# Side-chain replacements in a nanobody modelled against an ester cyclase

The target, an alphaproteobacterial ester cyclase or one domain of it: MTHDNSETLRRFIETVWNRGDLSNLGDFVGESYEIRHDPGDPWDGKTLTREGFAERVRVSRAPCPDQAFASVDMFDGGDRIAMTWTWRATHLGEIAGFAPTGKTIKMSGATVYFFKDGKICGHWQIADRLSVFRQLSASG

The starting nanobody: DVQLQASGGGSVQAGGSLRLSCVASQNGLNLFVFGWYRQVPGSQRERVALIFLDDTPLAGSVEGRFTISRDNAKNSIYLQMNNLKPEDSAVYYCRAVWFEPYWGQGTQVTVSS

Predicted structure:
């Protein structure tokens, strides 16, 4: 069976991350998900079950339910797809020890997604979390 | 889950110094935001200091007097408190923040005039 991994990735970003819709997570994510590199992410270096990945999404979105990734460029290497992106959210819950401010926060980054059998099974990511931390520090 | 143990509290005279320590059970302290908070009975916990990578924002009330630091080799976060004032008297807590918050056991600081 032929898989379009770039299309799966585009739908994953929109459905799972941007909309927070986890009802069909198994359409996108394999039985396990390895976070190979993600500095500043508490799950860095862990392998999650699909259920554990769903919990990571819920926790990560909770303070910013309107958060949105926008793909800038996507480079399809077959079983690995690199994506550069921007991210925007409203600070509506506690992030990194900062009480909600209601302000817009932004970051950018790059992720390499790993695929197996047409499903995402992990990533290698640099997300500019220090920029978010500094934005929140400056608003206090 | 991160297990945190805070220590180093005690009684000092105003103008004195104390150094609080927080030992974490997990490696990779540079991958988390850590913080010191304090609480007086009947009040909410207030943020005193945070550390993430090289950034160490402090509460305005302690700026110039307190310093937060990290020693990754010892899995430890420190709060150096100088020129202590009676209003700094509180139970001090360390916390690993961002997602799954965990509060360490508190350590009492009492500053007498």
């Amino acid at each position: 069976m032929t898989h379009d991994n770039s299309e799966t990735l585009r739908r994953f970003i929109e459905t799972v991350w941007n909309r927070g819709d986890l009802s069909n997570l198994g359409d996108f994510v394999g039985e396990s998900y390895e976070i190979r590199h993600d500095p500043g992410d508490p799950w860095d270096g862990k392998t999650l079950t699909r259920e554990g990945f769903a919990e990571r999404v819920r926790v990560s979105r909770a303070p910013c339910p309107d958060q949105a990734f926008a793909s800038v460029d996507m480079f399809d290497g077959g079983d690995r797809i690199a994506m550069t992106w921007t991210w925007r959210a409203t600070h509506l819950g506690e992030i990194a020890g900062f009480a909600p401010t209601g302000k817009t926060i932004k970051m950018s980054g790059a992720t390499v997604y790993f695929f197996k059998d047409g499903k995402i099974c992990g990533h290698w990511q640099i997300a500019d979390r220090l920029s978010v931390f500094r934005q929140l520090s400056a608003s206090g | 889950d991160v297990q945190l143990q805070a220590s180093g509290g005690g009684s000092v005279q105003a103008g004195g110094s104390l150094r609080l320590s927080c030992v974490a059970s997990q490696n990779g302290l540079n991958l988390f935001v850590f913080g010191w908070y304090r609480q007086v009975p009947g009040s909410q916990r207030e943020r005193v200091a945070l550390i993430f990578l090289d950034d160490t924002p402090l509460a305005g009330s302690v700026e110039g007097r307190f310093t937060i630091s990290r020693d990754n080799a010892k899995n430890s976060i420190y709060l150096q408190m100088n020129n202590l004032k009676p209003e700094d008297s509180a139970v001090y807590y360390c916390r690993a923040v961002w997602f799954e918050p965990y509060w360490g056991q508190g350590t009492q600081v009492t500053v007498s005039s």

The site combined target loop residues (P39–W43, P63 and E94–F98) with helical ones (including V59, R129, L130, F133, R134 and S137), offering a largely nonpolar surface with several charges. Every structure and effect described here came from prediction, and binding was never measured. Both chains are numbered sequentially, without an antibody numbering scheme.

## F32→Y/E100→I

The nanobody's F32 (CDR1) and E100 (CDR3) had no assignable contacts, because the starting design could not be placed reliably. The candidate was a better predicted binder and became the running best. Y32 lay against target G40 and hydrogen-bonded to D44, while I100 met target V59. Both the added hydroxyl and the exchange of charge for hydrocarbon may have helped.

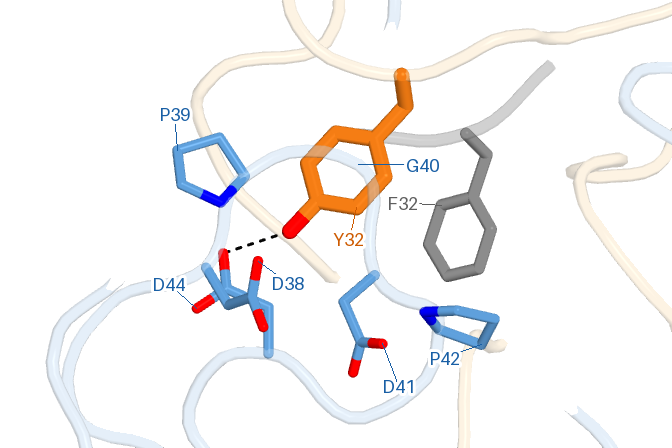
F32→Y near target G40 and D44, with the old side chain gray, the new one orange and target residues blue. Only one of the repeated predictions is pictured each time, with dashes for its possible hydrogen bonds; the description keeps to bonds found in a majority of the models.

## F52→N

In CDR2, F52 rested against target R129, L130 and F133. Asparagine was predicted to impair binding severely. No reliable pose remained, probably because a small amide could not cover this nonpolar patch.

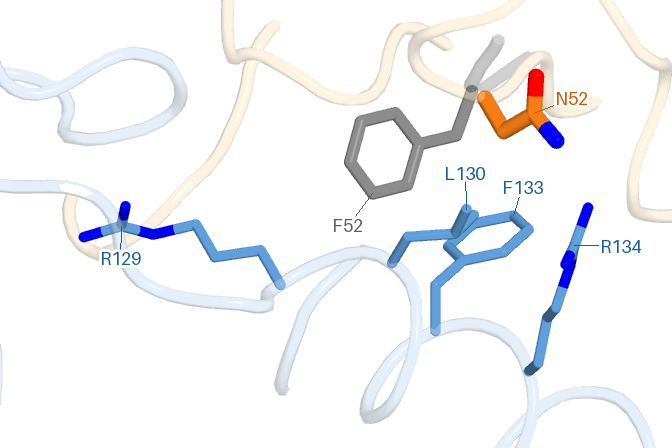
F52→N laid onto the earlier pose, beside target R129, L130 and F133.

## F52→Y

Tyrosine added a hydroxyl to the same ring against target R129, L130 and F133. Predicted binding hardly changed, and F52 stayed. Y52 kept those partners, although the nanobody's Y32 left target G40, suggesting that the ring mattered and the hydroxyl offered little.

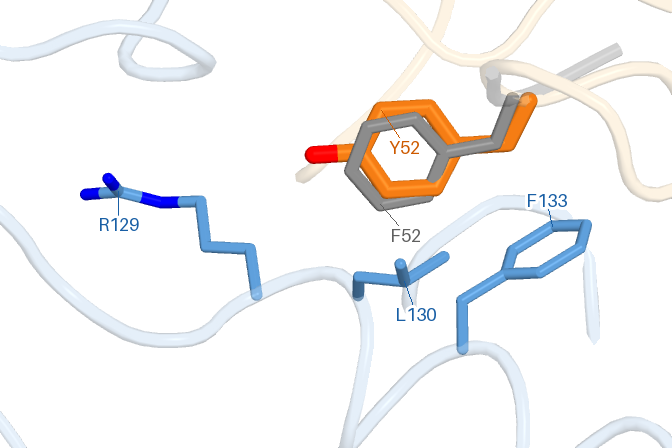
F52→Y with target R129, L130 and F133.

## R95→W/Y102→E

In CDR3, R95 formed a salt bridge with target E94, and Y102 grazed target P42. Together the replacements were expected to reduce affinity and were discarded. The pose became uncertain, plausibly through loss of the charge pair, though E102 may have contributed.

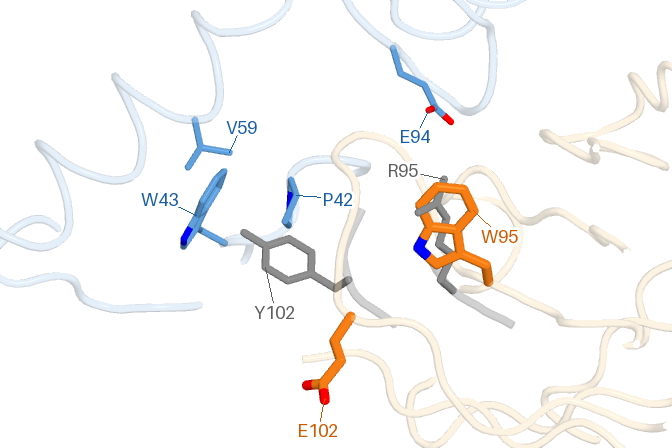
R95→W/Y102→E with target P42, W43, V59 and E94.

## D55→Y/V97→I

D55 (CDR2) touched target F133 and formed a salt bridge with R134, while V97 (CDR3) lay against target A96 and G97. This candidate was a far poorer predicted binder. It had no dependable placement, and added bulk at either position could have been responsible.

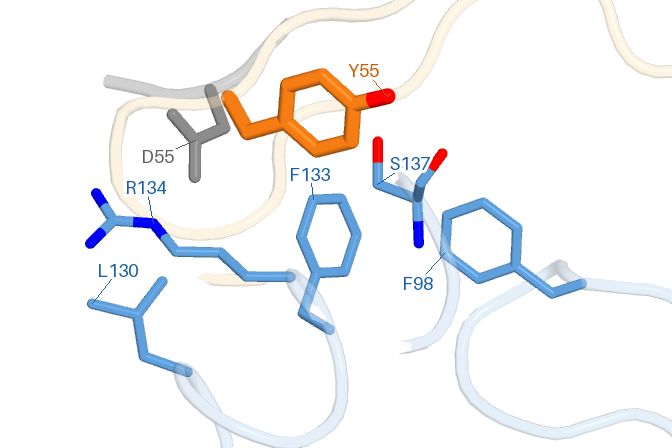
D55→Y laid onto the earlier pose, near target F133 and R134.

## F99→V

F99 in CDR3 contacted target S60 and P63. Valine was predicted to improve binding and entered the running best. It touched target W43 instead, so the smaller side chain may have let the loop settle more comfortably.

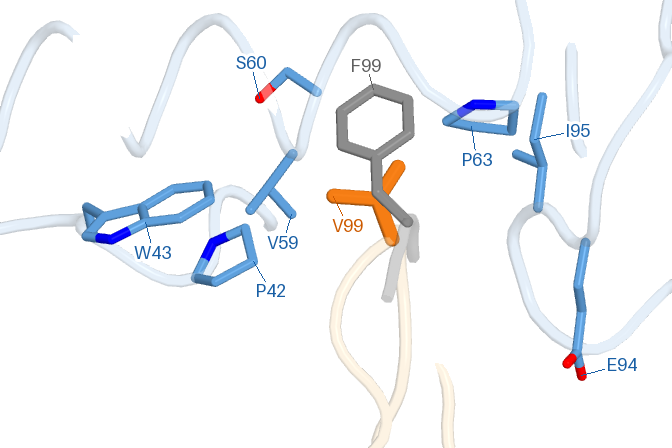
F99→V with target W43, S60 and P63.

## L50→F

L50 in CDR2 sat against target G97, F98 and F133. Phenylalanine was expected to reduce affinity, so leucine remained. The ring retained F98 and F133 but lost G97. Although V99 gained target V59, the nanobody's Y32, R47 and D55 lost contacts with D44, F98 and F133, respectively, as if the bulk had shifted the interface.

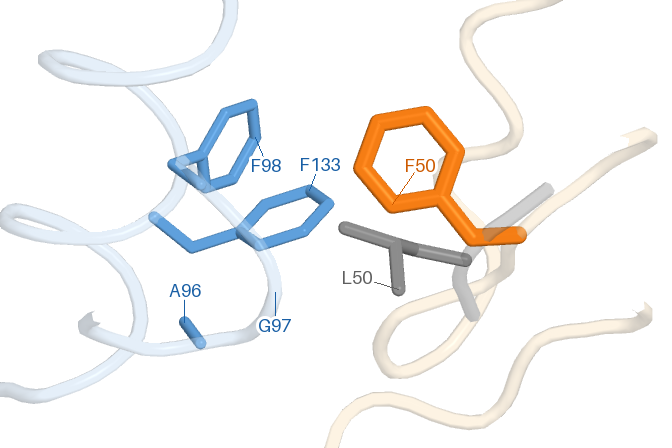
L50→F with target G97, F98 and F133.

## L53→Q

L53, also in CDR2, leaned on target L130. The glutamine candidate was a better predicted binder and became the running best. Q53 only brushed L130, so the contacts did not explain the gain.

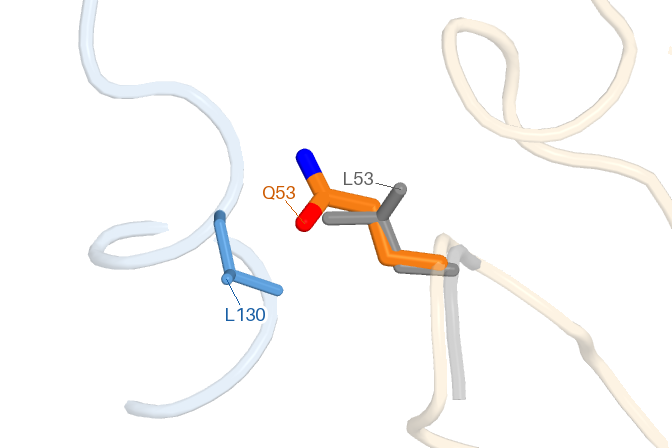
L53→Q beside target L130.

## L29→V/L31→H/P57→N

In CDR1, L29 had no lasting partner and L31 touched target P39; in CDR2, P57 met target F133. The combination was expected to enhance affinity and was carried forward. V29 remained unengaged, H31 kept P39, and N57 contacted target F98 and hydrogen-bonded to S137. The nanobody's D55 gained target L130, while Y32 lost P39 and its bond to D44. The new hydrogen bond was a plausible contributor, but was never isolated.

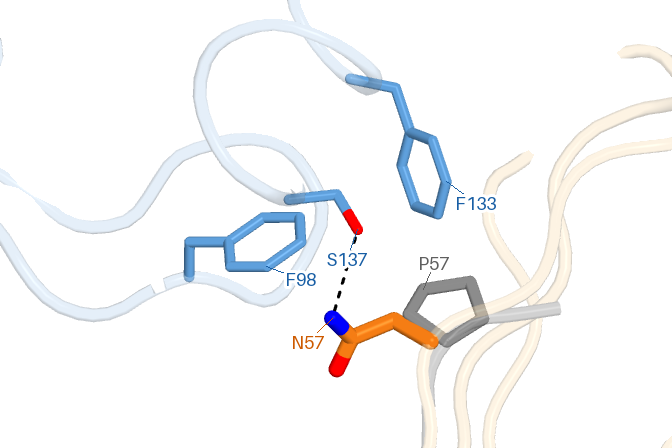
P57→N with target F98, F133 and S137.

## V33→P/F52→P/D55→N

V33 (CDR1) touched target A96 and F133, F52 covered R129, L130 and F133, and D55 met L130, F133 and R134, pairing with the arginine. These replacements were predicted to impair binding greatly. No convincing pose survived; losing the ring and constraining the backbone with two prolines were both likely causes.

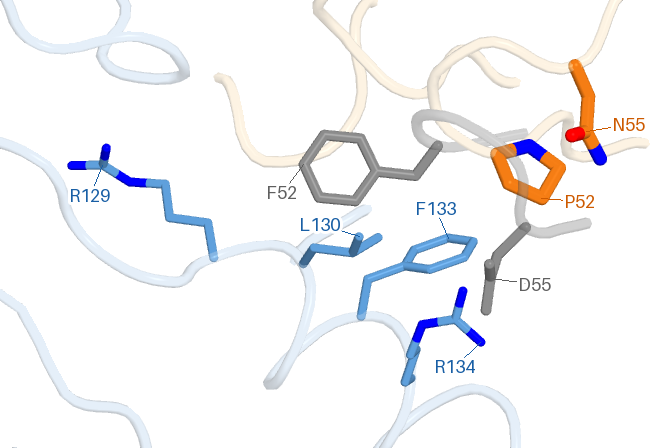
F52→P/D55→N with target R129, L130, F133 and R134.

## D55→P/I100→V

D55 supplied the salt bridge to target R134, and I100 contacted target P42, W43 and V59. Expected affinity stayed about level, and the running best was retained. P55 kept L130 and F133 but lost R134, while V100 lost V59. The salt bridge therefore appeared dispensable.

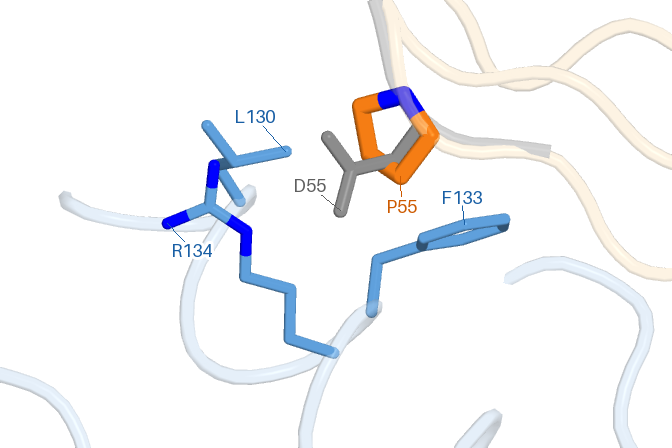
D55→P with target L130, F133 and R134.

## V33→T/F52→Y

V33 lay between target A96 and F133, and F52 against R129, L130 and F133. The result was a poorer predicted binder. Both new residues kept those partners, and T33 hydrogen-bonded to the A96 backbone. Elsewhere, the nanobody's H31 gained target D44, but V97 lost A96 and I100 lost P42. Since Y52 alone had earlier been neutral, the polar threonine in a nonpolar setting was the likelier cause.

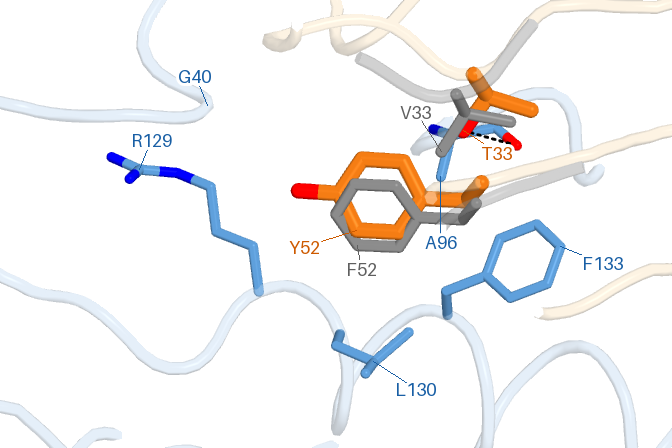
V33→T/F52→Y with target A96, R129, L130 and F133.

## Q53→M/D55→N

Q53 skimmed target L130, and D55 was paired with target R134. Neither a clear gain nor a loss of affinity was predicted, and the pair was not adopted. M53 sat more fully against L130, while N55 kept the aspartate's neighbours and hydrogen-bonded to R134. Again, the negative charge seemed optional.

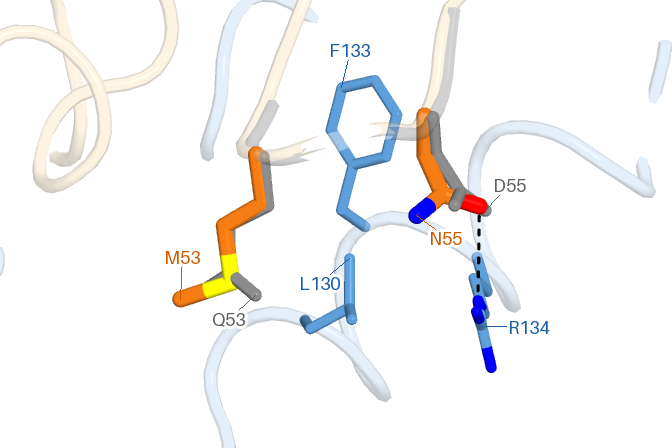
Q53→M/D55→N with target L130, F133 and R134.

## I100→V

The contacts of I100 with target P42, W43 and V59 were now probed by a single replacement. Valine made a comparable predicted binder, and isoleucine stayed. V100 reached only P42, implying that the other contacts were not essential.

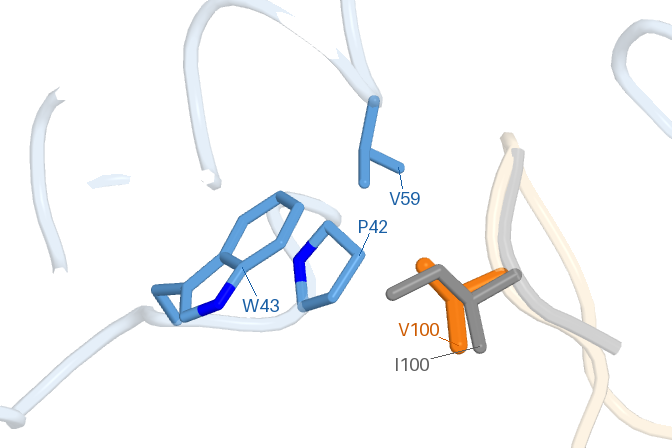
I100→V with target P42, W43 and V59.

## F52→Y/T56→M/Y102→I

F52 occupied the patch of target R129, L130 and F133; T56 (CDR2) lightly touched F133 and S137, and Y102 grazed P42. The set was predicted to impair binding and was dropped. Y52 kept its partners, M56 only brushed F133, and I102 had no stable contact. A hydrogen bond to the target G97 backbone passed from the nanobody's R47 to Y37. The earlier tolerance of Y52 pointed tentatively to M56 or I102.

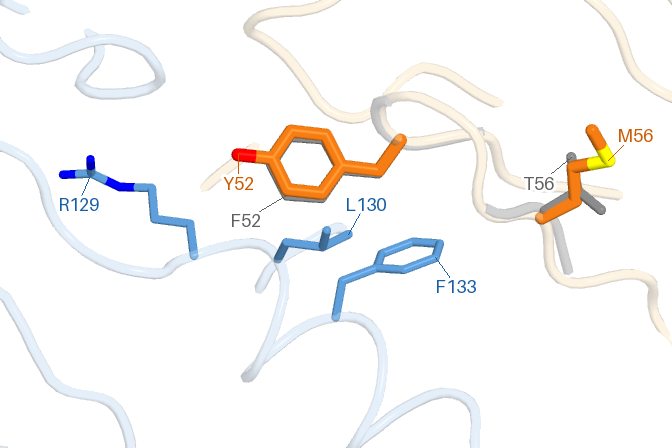
F52→Y/T56→M with target R129, L130 and F133.

## L50→T/I100→L

L50 contacted target G97, F98 and F133, and I100 target P42, W43 and V59. A reduction in affinity was expected for this pair. L100 preserved its contacts and V99 gained P42, but T50 scarcely reached F133. The nanobody's R47 lost G97 and F98, and N57 lost its bond to S137. Threonine was probably too small and polar to support this region.

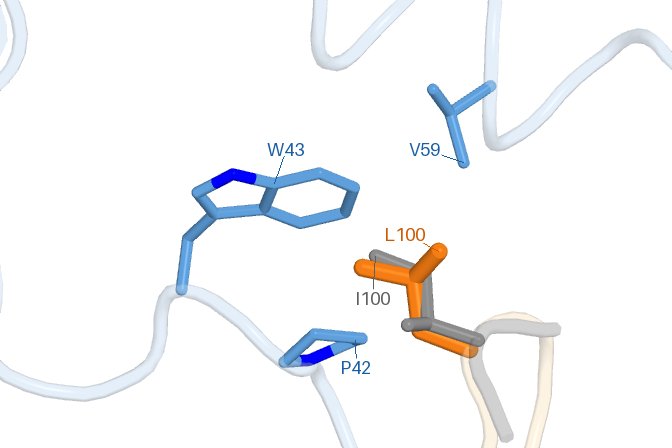
I100→L with target P42, W43 and V59.

## N57→W/W98→H/Y102→L

N57 touched target F98 and hydrogen-bonded to S137, and Y102 grazed P42. W98 (CDR3) nestled against target I95, A96, R129 and V132, with a backbone hydrogen bond to A96. The candidate was a much poorer predicted binder. W57 retained its neighbours without the hydrogen bond, H98 touched only P42, and L102 was unengaged. The nanobody's I100 lost all its partners, although F52 gained target G40 and V97 gained G97. Removing the large indole probably unseated CDR3, though that replacement was not tested alone.

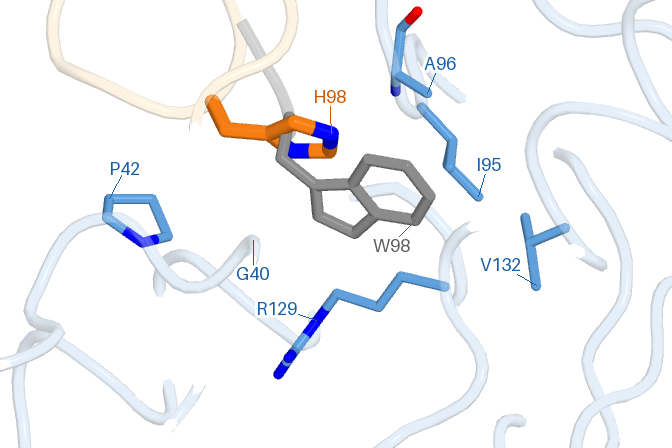
W98→H with target P42, I95, A96, R129 and V132.

## H31→F/F52→Q/D55→W

H31 met target P39, F52 covered R129, L130 and F133, and D55 paired with R134. Affinity was expected to fall sharply, leaving the running best unchanged. F31 kept P39 and V99 gained target V59, but Q52 lost R129, and W55 touched L130, F133 and R134 without a salt bridge. Loss of the ring at 52 was a likely cause, perhaps compounded by bulk at 55.

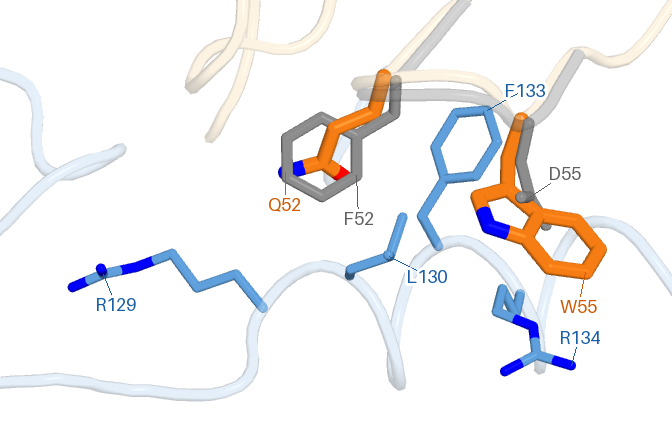
F52→Q/D55→W with target R129, L130, F133 and R134.

## The resulting design and the target's preferences

The best design overall: DVQLQASGGGSVQAGGSLRLSCVASQNGVNHYVFGWYRQVPGSQRERVALIFQDDTNLAGSVEGRFTISRDNAKNSIYLQMNNLKPEDSAVYYCRAVWVIPYWGQGTQVTVSS

It carried L29→V, L31→H, F32→Y, L53→Q, P57→N, F99→V and E100→I. It had a confidently modelled interface and was a far better predicted binder than the start.

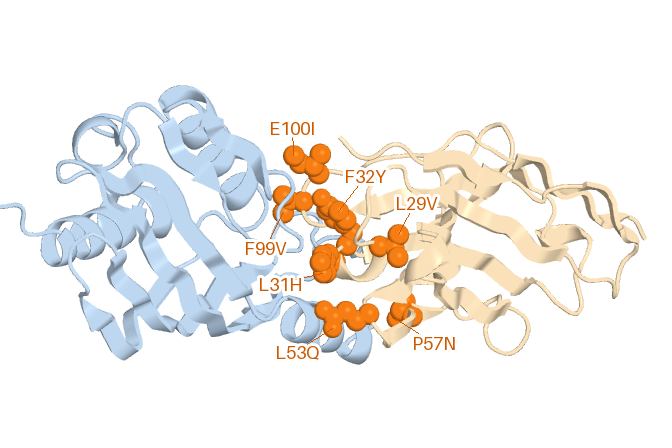
The final complex, with the target pale blue, the nanobody pale orange and side chains differing from the start as orange spheres.

The predictions favored a nonpolar centre around target F133: an aromatic ring at nanobody position 52, leucine at 50 and, less certainly, valine at 33. In CDR3, they favored keeping W98 against target I95, A96, R129 and V132, with valine at 99 and an aliphatic residue at 100 facing P42.

Around this centre, the preferred design placed H31 and Y32 against target P39 and G40, and polar groups opposite polar partners: R95 at target E94, framework R47 at the G97 backbone and N57 at S137. None of these was tested alone. Glutamine was preferred over leucine at 53, and position 55 tolerated aspartate, asparagine or proline.

The predictions argued against removing the ring at 52 or substantially enlarging or shrinking residue 50. On the weaker evidence of combined replacements, they also disfavored large aromatics at 55, threonine or proline at 33, and the loss of R95 or W98.